Substitutions in a minibinder against ClpC1

The target comes from Mycolicibacterium ClpC1, the ATP-binding subunit of the ATP-dependent Clp protease. The site is a helical surface bordered by the start of the target chain and a long loop.

Target sequence: MFERYTEEAKELIGHAQLEARHLGHNMLGPEHLLLGALRTDGPVAVVLTEAGLSHPRAVETLRHFCGAEVPPPEGHVPFSDAGRAALGDAMTIADERGDRHIGAEHILLAVTCAEVDLTARLLGEMNVDVAALRARLAATTL

The binder is an 83-residue helical protein, starting from this sequence: SELERLKKELDKLAKKTYSLRYKYMKIASPEEIDEELVKYFYKLSNFAELIIWETDDPNDAKEIISELEKVKKKFKKKIKELQ

The predicted pose of the binder on its target:
Amino acid sequence: MFERYTEEAKELIGHAQLEARHLGHNMLGPEHLLLGALRTDGPVAVVLTEAGLSHPRAVETLRHFCGAEVPPPEGHVPFSDAGRAALGDAMTIADERGDRHIGAEHILLAVTCAEVDLTARLLGEMNVDVAALRARLAATTL
Amino acid sequence: SELERLKKELDKLAKKTYSLRYKYMKIASPEEIDEELVKYFYKLSNFAELIIWETDDPNDAKEIISELEKVKKKFKKKIKELQ
């Protein structure tokens, strides 16, 4: 499991913890995985940026959805059920594609799959063409 | 089972290492913080959580335990250097 994740995917997941902490959120959800991807230096971050995502705008938009400033938690921020499901789905996507490794593209395909969650609302507010984004993520290889 | 023992060990080690990270962050100034060490620890703690919930392979747990032991030692060293 751990060895299957690419270095970009591992960095994304680590950044997601920091993003949740900086927002003062109690759970690490798919929205934080998206923010974590924007902090990486890989091809998935480029795809996201070209789709119109920027880290500052995404953070500002999430703050509007989730309310006022909250102090960072002192301990580990656990995954929400949705965050865990997104990572499970990323593994399933990689397996179904015959990919040996789980990359940031698989995580973001899973994160952008849901239609009625906070991430979908964020992408909508930022006027992201989700179908076009997903097509580019699917074409990305590492 | 070996897997369940390793998951318990991993959980305990992650909690201990969080306690050390908290102590380190409390005594270190912003300029003294090794941000790469802290980022690496957060990555490991996320993978520790995922492994506890998802793995059926003892080697996944052993790998993260090994990495967390290294990070624990580094936090201890950082704390000692600042006291």

All structures here are predicted, and each binding outcome is computed from them, not measured. Every mutant is made from, and compared with, the best design so far, which we call the reference.

The first mutant combines F to M at position 47 with E to L at position 49, and the predicted outcome is a loss of affinity. Both sit on binder helix 2. In the reference, F47 rests against target F2, Y5, K10 and I13, while E49 hydrogen-bonds to target H76 and the backbone of F79. Methionine lacks the ring and leucine cannot make those bonds. Either could matter, but the mutant cannot be placed reliably on the target, and the two effects cannot be separated.

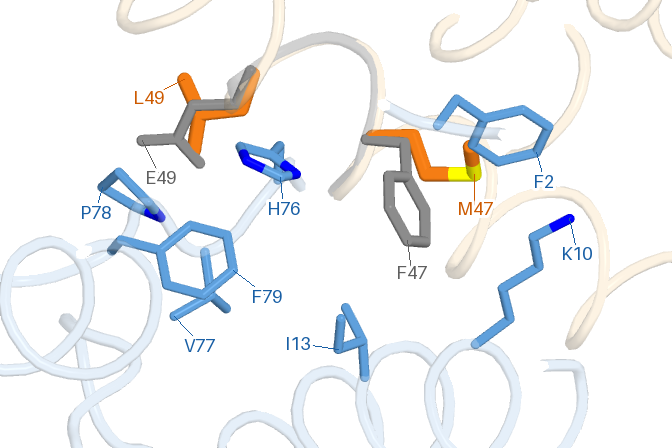
F to M at position 47 and E to L at position 49, overlaid on the reference pose, with old side chains gray, new ones orange and target F2, K10, I13, H76 and F79 blue. The close-ups each come from a single predicted structure, whose polar contacts are dashed; the text goes by what most predictions agree on, which may be fewer bonds.

E to P at position 54 yields a looser predicted binder. This helix 2 glutamate forms a salt bridge with target R84 and touches target M1. Proline removes the charge and tends to distort helices, and either effect may explain why the model finds no dependable binding mode.

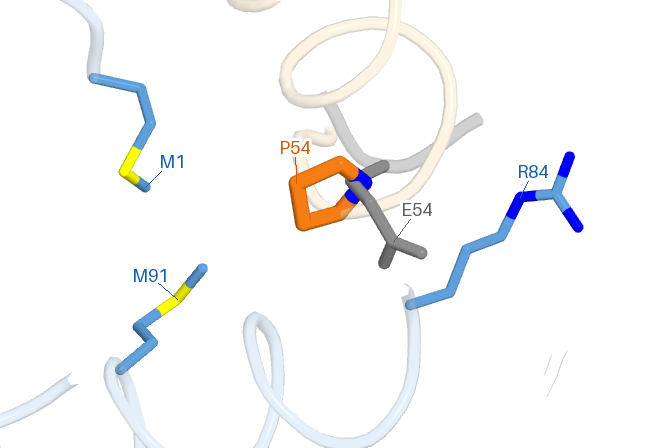
E to P at position 54, with target M1, R84 and M91.

Computed against the reference, D to V at position 60 is negative for binding. The aspartate, on binder helix 3, lies against target M1 and hydrogen-bonds to its backbone. Valine offers neither charge nor a polar group, which may suit the end of the target chain poorly, though the mutant's placement is too uncertain to show new contacts.

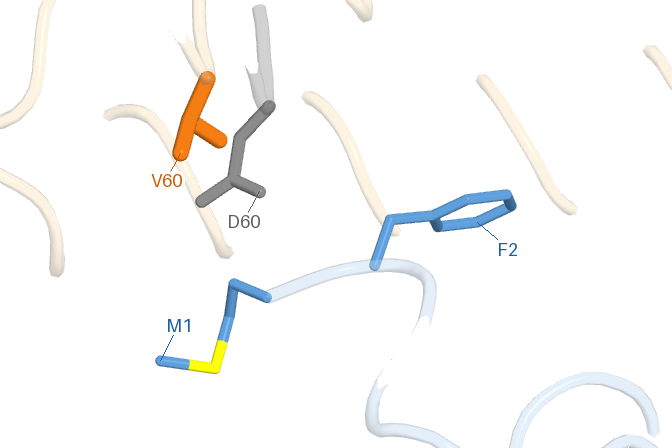
D to V at position 60, with target M1 and F2.

For Y to E at position 42 together with F to W at position 47, the predicted verdict is unfavorable. Binder Y42, on helix 2, covers target Q17, L18 and R21 and hydrogen-bonds to that arginine. Glutamate might pair with the arginine but gives up the broad ring, while tryptophan may be too bulky for the space F47 occupies. No trustworthy complex emerges, and neither substitution can be blamed alone.

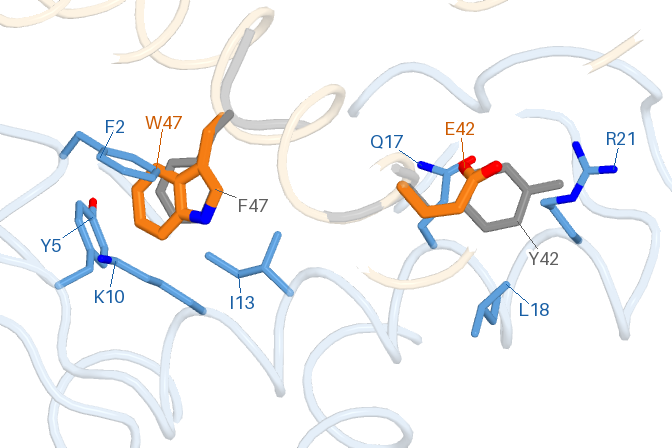
Y to E at position 42 and F to W at position 47, with target F2, Y5, I13, Q17, L18 and R21.

F to R at position 47 makes a worse binder in the prediction. The docking is again uncertain, but this time the position is tested alone. The likely cost is putting a charged group where the phenyl ring meets the largely nonpolar patch of target F2, Y5 and I13. The starting design remains the reference.

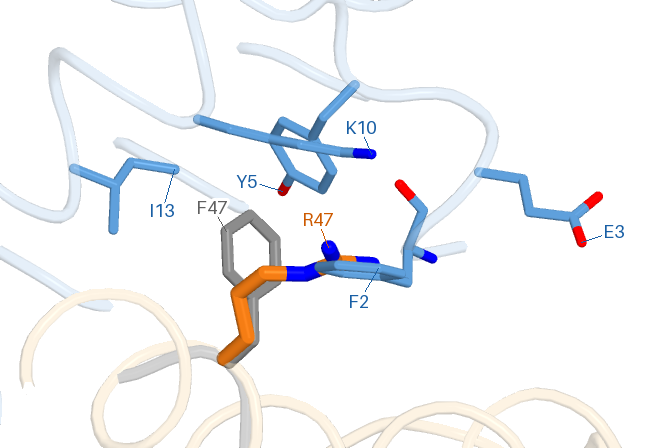
F to R at position 47, overlaid on the reference pose, with target F2, E3, Y5, K10 and I13.

With Y to W at position 18, the predicted outcome is a gain of affinity. The tyrosine, on binder helix 1, lies on target loop residues G75 and H76 and hydrogen-bonds to the histidine. Tryptophan gives up that bond but stays on the loop and also reaches target R21. Its larger ring apparently outweighs the losses elsewhere: binder R21 drops its hydrogen bond to the target E74 backbone, and binder K39 and K43 leave target L18 and G14, respectively. This mutant becomes the reference.

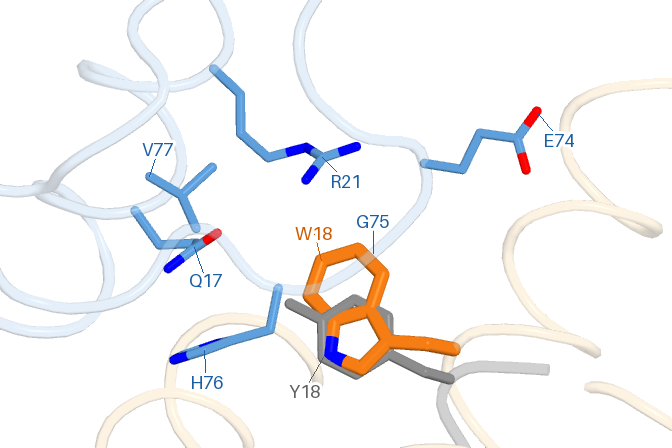
Y to W at position 18, with target R21, E74, G75 and H76.

K to S at position 43 yields a far tighter predicted binder. The lysine, on helix 2, lies along target K10 and forms a salt bridge with target E11, whereas serine hydrogen-bonds to the K10 backbone. Binder Y40 and L44 now reach target F2, and binder Y42 meets target G14, although binder E54 loses touch with target M1. The small side chain probably lets the helix settle closer, which seems to be worth more than the salt bridge. S43 is carried forward.

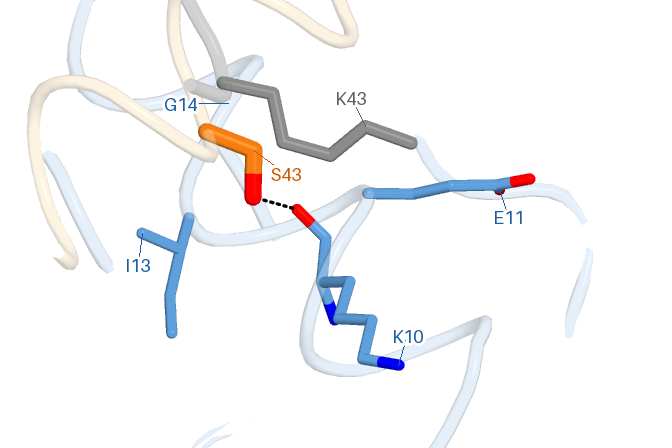
K to S at position 43, with target K10, E11, I13 and G14.

Against this new reference, R to Y at position 21 computes as negative for binding. Binder R21, on helix 1, sits near the target's own R21, so removing a positive charge might be expected to help. The tyrosine only grazes that arginine, while neighboring binder Y22 gains hydrogen bonds to target R21 and the G75 backbone. These contacts do not explain the loss.

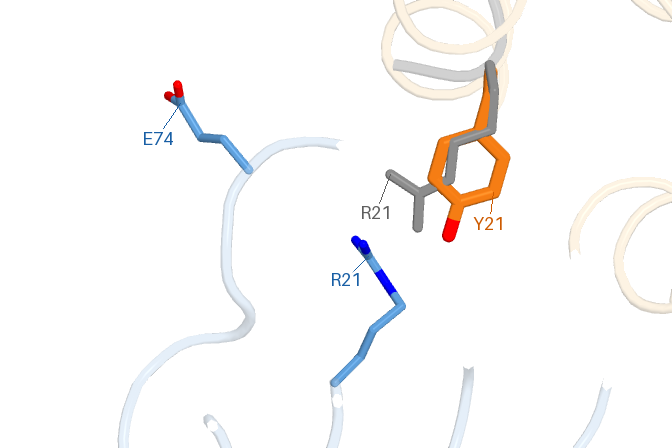
R to Y at binder position 21, with target R21 and E74.

Looking at D to Y at position 60, the modelled verdict is unfavorable. Tyrosine keeps the hydrogen bond to the target M1 backbone, rests against that residue and removes a negative charge near target E3, so the contacts show no obvious defect. One possibility, consistent with the valine result, is that aspartate's charge is useful near the target's amino terminus.

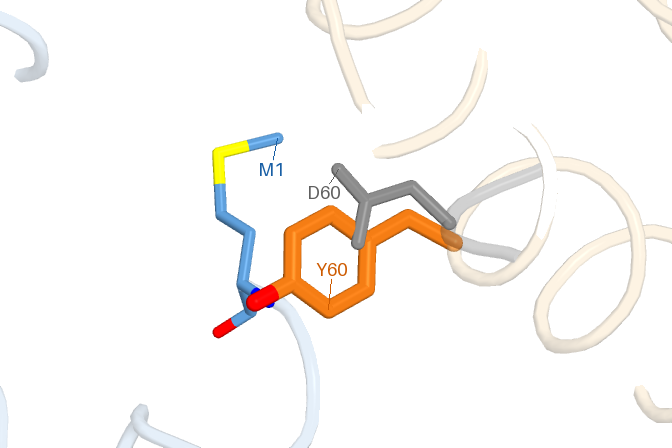
D to Y at position 60, with target M1.

Y to F at position 40 brings essentially no change in predicted binding. Either ring on helix 2 lies against target F2, suggesting that the hydroxyl adds little to this contact. The reference keeps its tyrosine.

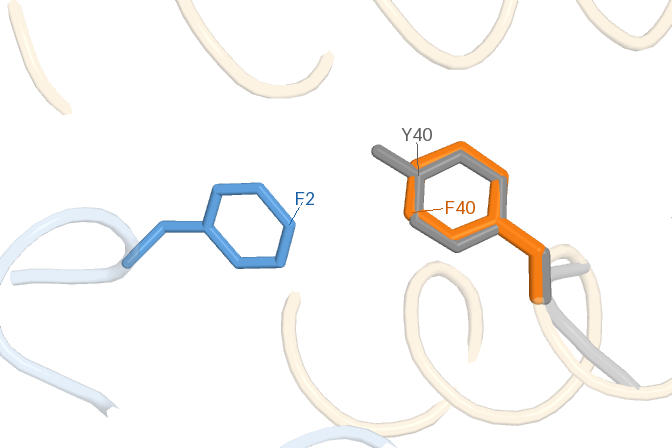
Y to F at position 40, with target F2.

For R to E at position 21, the prediction is about the same affinity. Reversing the binder's charge removes the like-charge pairing with target R21, but the glutamate forms no lasting contact in return. These side chains are probably exposed enough for water to screen their charges, and the arginine stays.

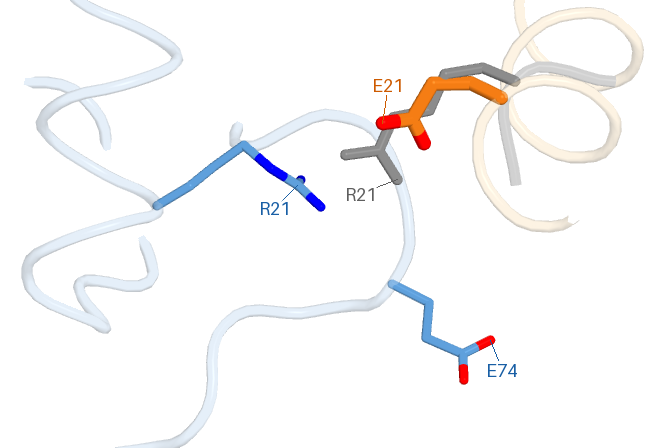
R to E at binder position 21, with target R21 and E74.

S to Y at position 45 yields a looser binder in the model. The serine, on helix 2, hydrogen-bonds to target H76, and tyrosine replaces that bond with ring packing. Binder Y22 also loses target E74, binder Y42 loses target G14, and binder N46 loses its hydrogen bond to the target I13 backbone. Such scattered losses suggest that the large ring wedges the surfaces apart.

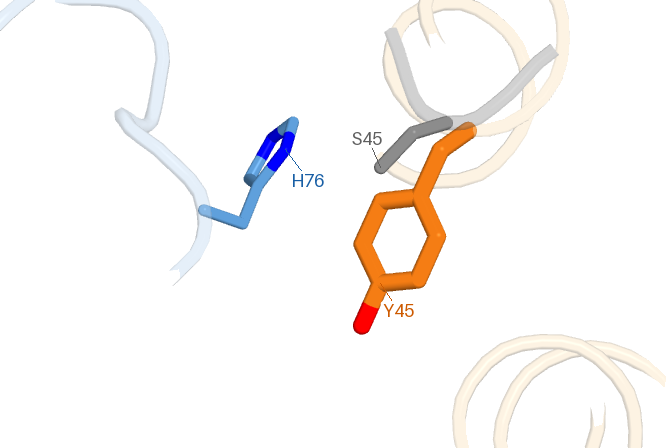
S to Y at position 45, with target H76.

Computed against the reference, F to M at position 47 with I to V at position 51 is negative for binding. Methionine keeps target F2 and Y5 and picks up M1, but no longer reaches I13. At position 51, also on helix 2, either residue merely brushes target M1. Losing the ring's contact with I13 is a plausible cause, though the pair does not isolate it and valine could affect the binder's own packing.

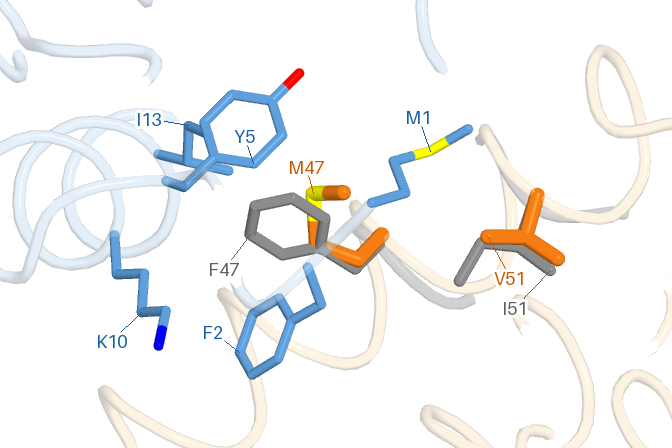
F to M at position 47 and I to V at position 51, with target M1, F2, Y5, K10 and I13.

For W to Y at position 18, a return to the starting residue, the predicted verdict is unfavorable. Tyrosine still covers target G75 and H76 but loses target R21. Hydrogen bonds reappear from binder R21 to the target E74 backbone and from binder Y42 to target R21, yet do not compensate. This supports the idea that a ring spanning the target's loop and helix is the more valuable feature, and W18 stays.

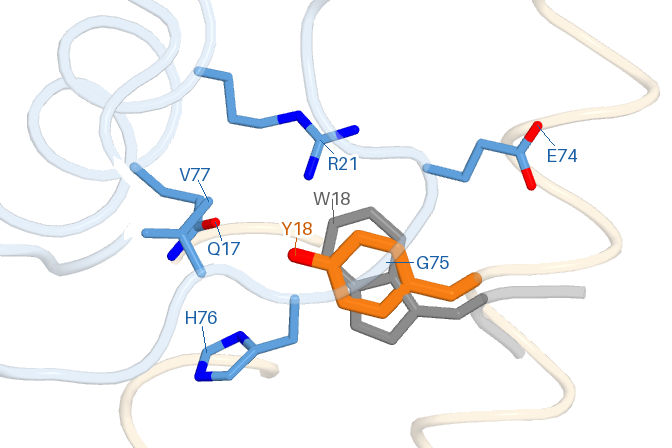
W to Y at position 18, with target R21, E74, G75 and H76.

K to H at position 39 leaves predicted binding about where it was. The lysine, on helix 2, touches target H15, and histidine touches both H15 and L18. The added contact brings no evident benefit, perhaps because a polar ring is an indifferent partner for leucine. The reference is unchanged.

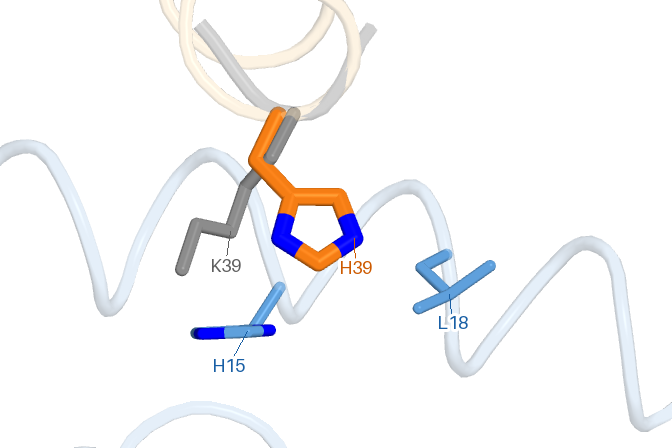
K to H at position 39, with target H15 and L18.

With W to L at position 53 and E to Q at position 63, the predicted outcome is a gain of affinity. On helix 2, the tryptophan leans on target R84, which leucine only skims. On helix 3, glutamine keeps the glutamate's contact with target F2 but no longer presses a negative charge against target E3. Relief of that repulsion is a reasonable explanation, but neither substitution is tested alone. Both pass into the reference.

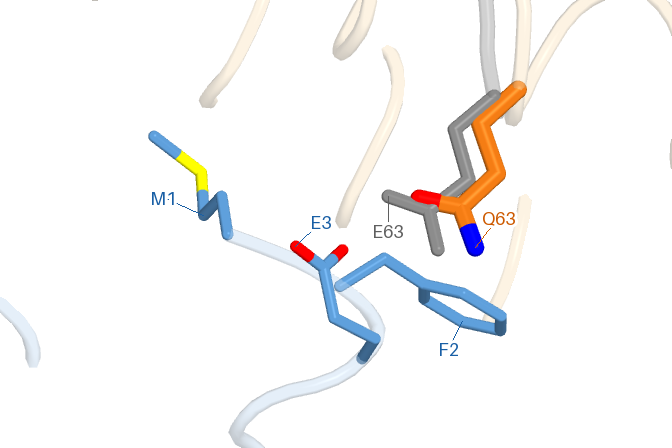
E to Q at position 63, with target M1, F2 and E3.

D to T at position 60 yields a looser predicted binder. Threonine touches target M1 but loses the hydrogen bond to its backbone, and binder Y40 and L50 come away from target F2 and L87, respectively. Since tyrosine keeps that bond and also fares worse, the bond alone cannot explain the preference for aspartate. What valine, tyrosine and threonine all lack is its carboxylate.

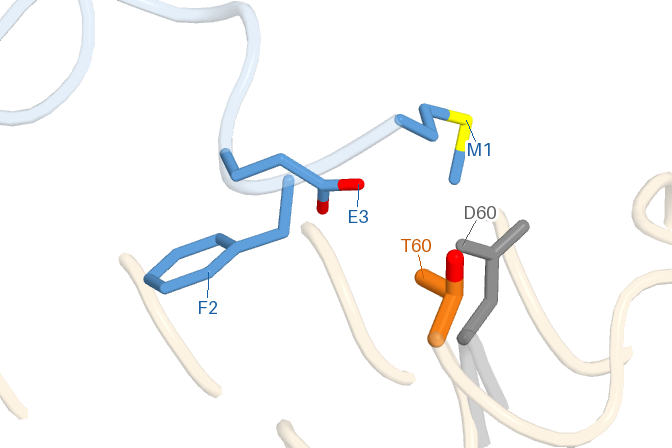
D to T at position 60, with target M1, F2 and E3.

Computed against the reference, K to L at position 39 is positive for binding. Leucine keeps the lysine's contact with target H15 and adds target L18, and binder E36 no longer sits close to the like-charged target E11. Histidine reaches the same residues in the earlier reference without benefit, so the gain may come from a more hydrophobic match to L18, from the eased repulsion, or from both. L39 is kept.

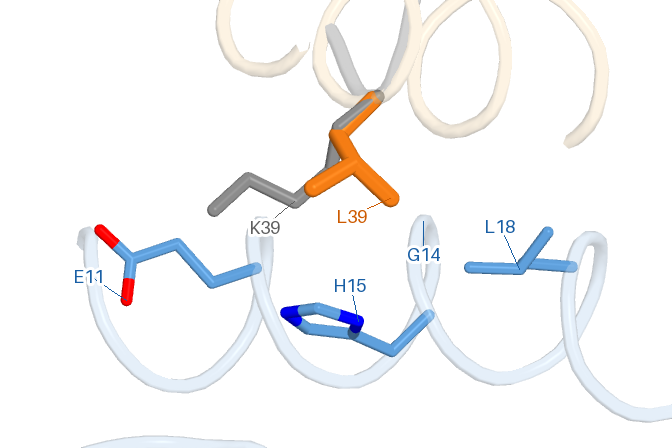
K to L at position 39, with target E11, G14, H15 and L18.

This mutant is the best design overall, with the sequence: SELERLKKELDKLAKKTWSLRYKYMKIASPEEIDEELVLYFYSLSNFAELIILETDDPNDAKQIISELEKVKKKFKKKIKELQ

It differs from the start by W18, L39, S43, L53 and Q63. Its interface is modelled with confidence, and its predicted binding is far better than that of the starting design.

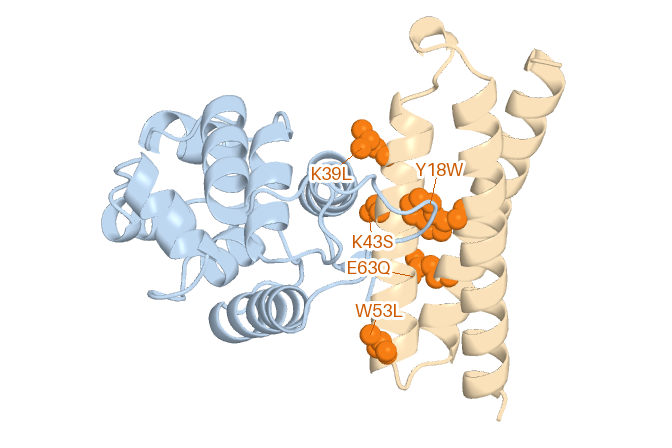
The whole final complex, with the target pale blue, the binder pale orange and side chains that differ from the start as orange spheres.

The predictions favor a binder whose helix 2 lies close along the target. That means small polar side chains at binder positions 43 and 45, where serines hydrogen-bond to the target K10 backbone and to H76. Around them, the preference is for phenylalanine at 47 against target F2, Y5 and I13, leucine at 39 against target H15 and L18, and tryptophan at 18 spanning target R21, G75 and H76. Binder Y42, N46, E49 and L50 supply further packing and hydrogen bonds, though none is tested alone.

Toward the edge of the site, the predictions favor glutamate at binder position 54 for target R84 and aspartate at 60 for target M1, with L53 and Q63 supported only as a pair. Position 40 accepts either tyrosine or phenylalanine, and position 21 either arginine or glutamate. The changes to avoid are a long lysine at 43, a bulky ring at 45, arginine at 47, proline at 54, tyrosine at 21 and loss of the aspartate at 60.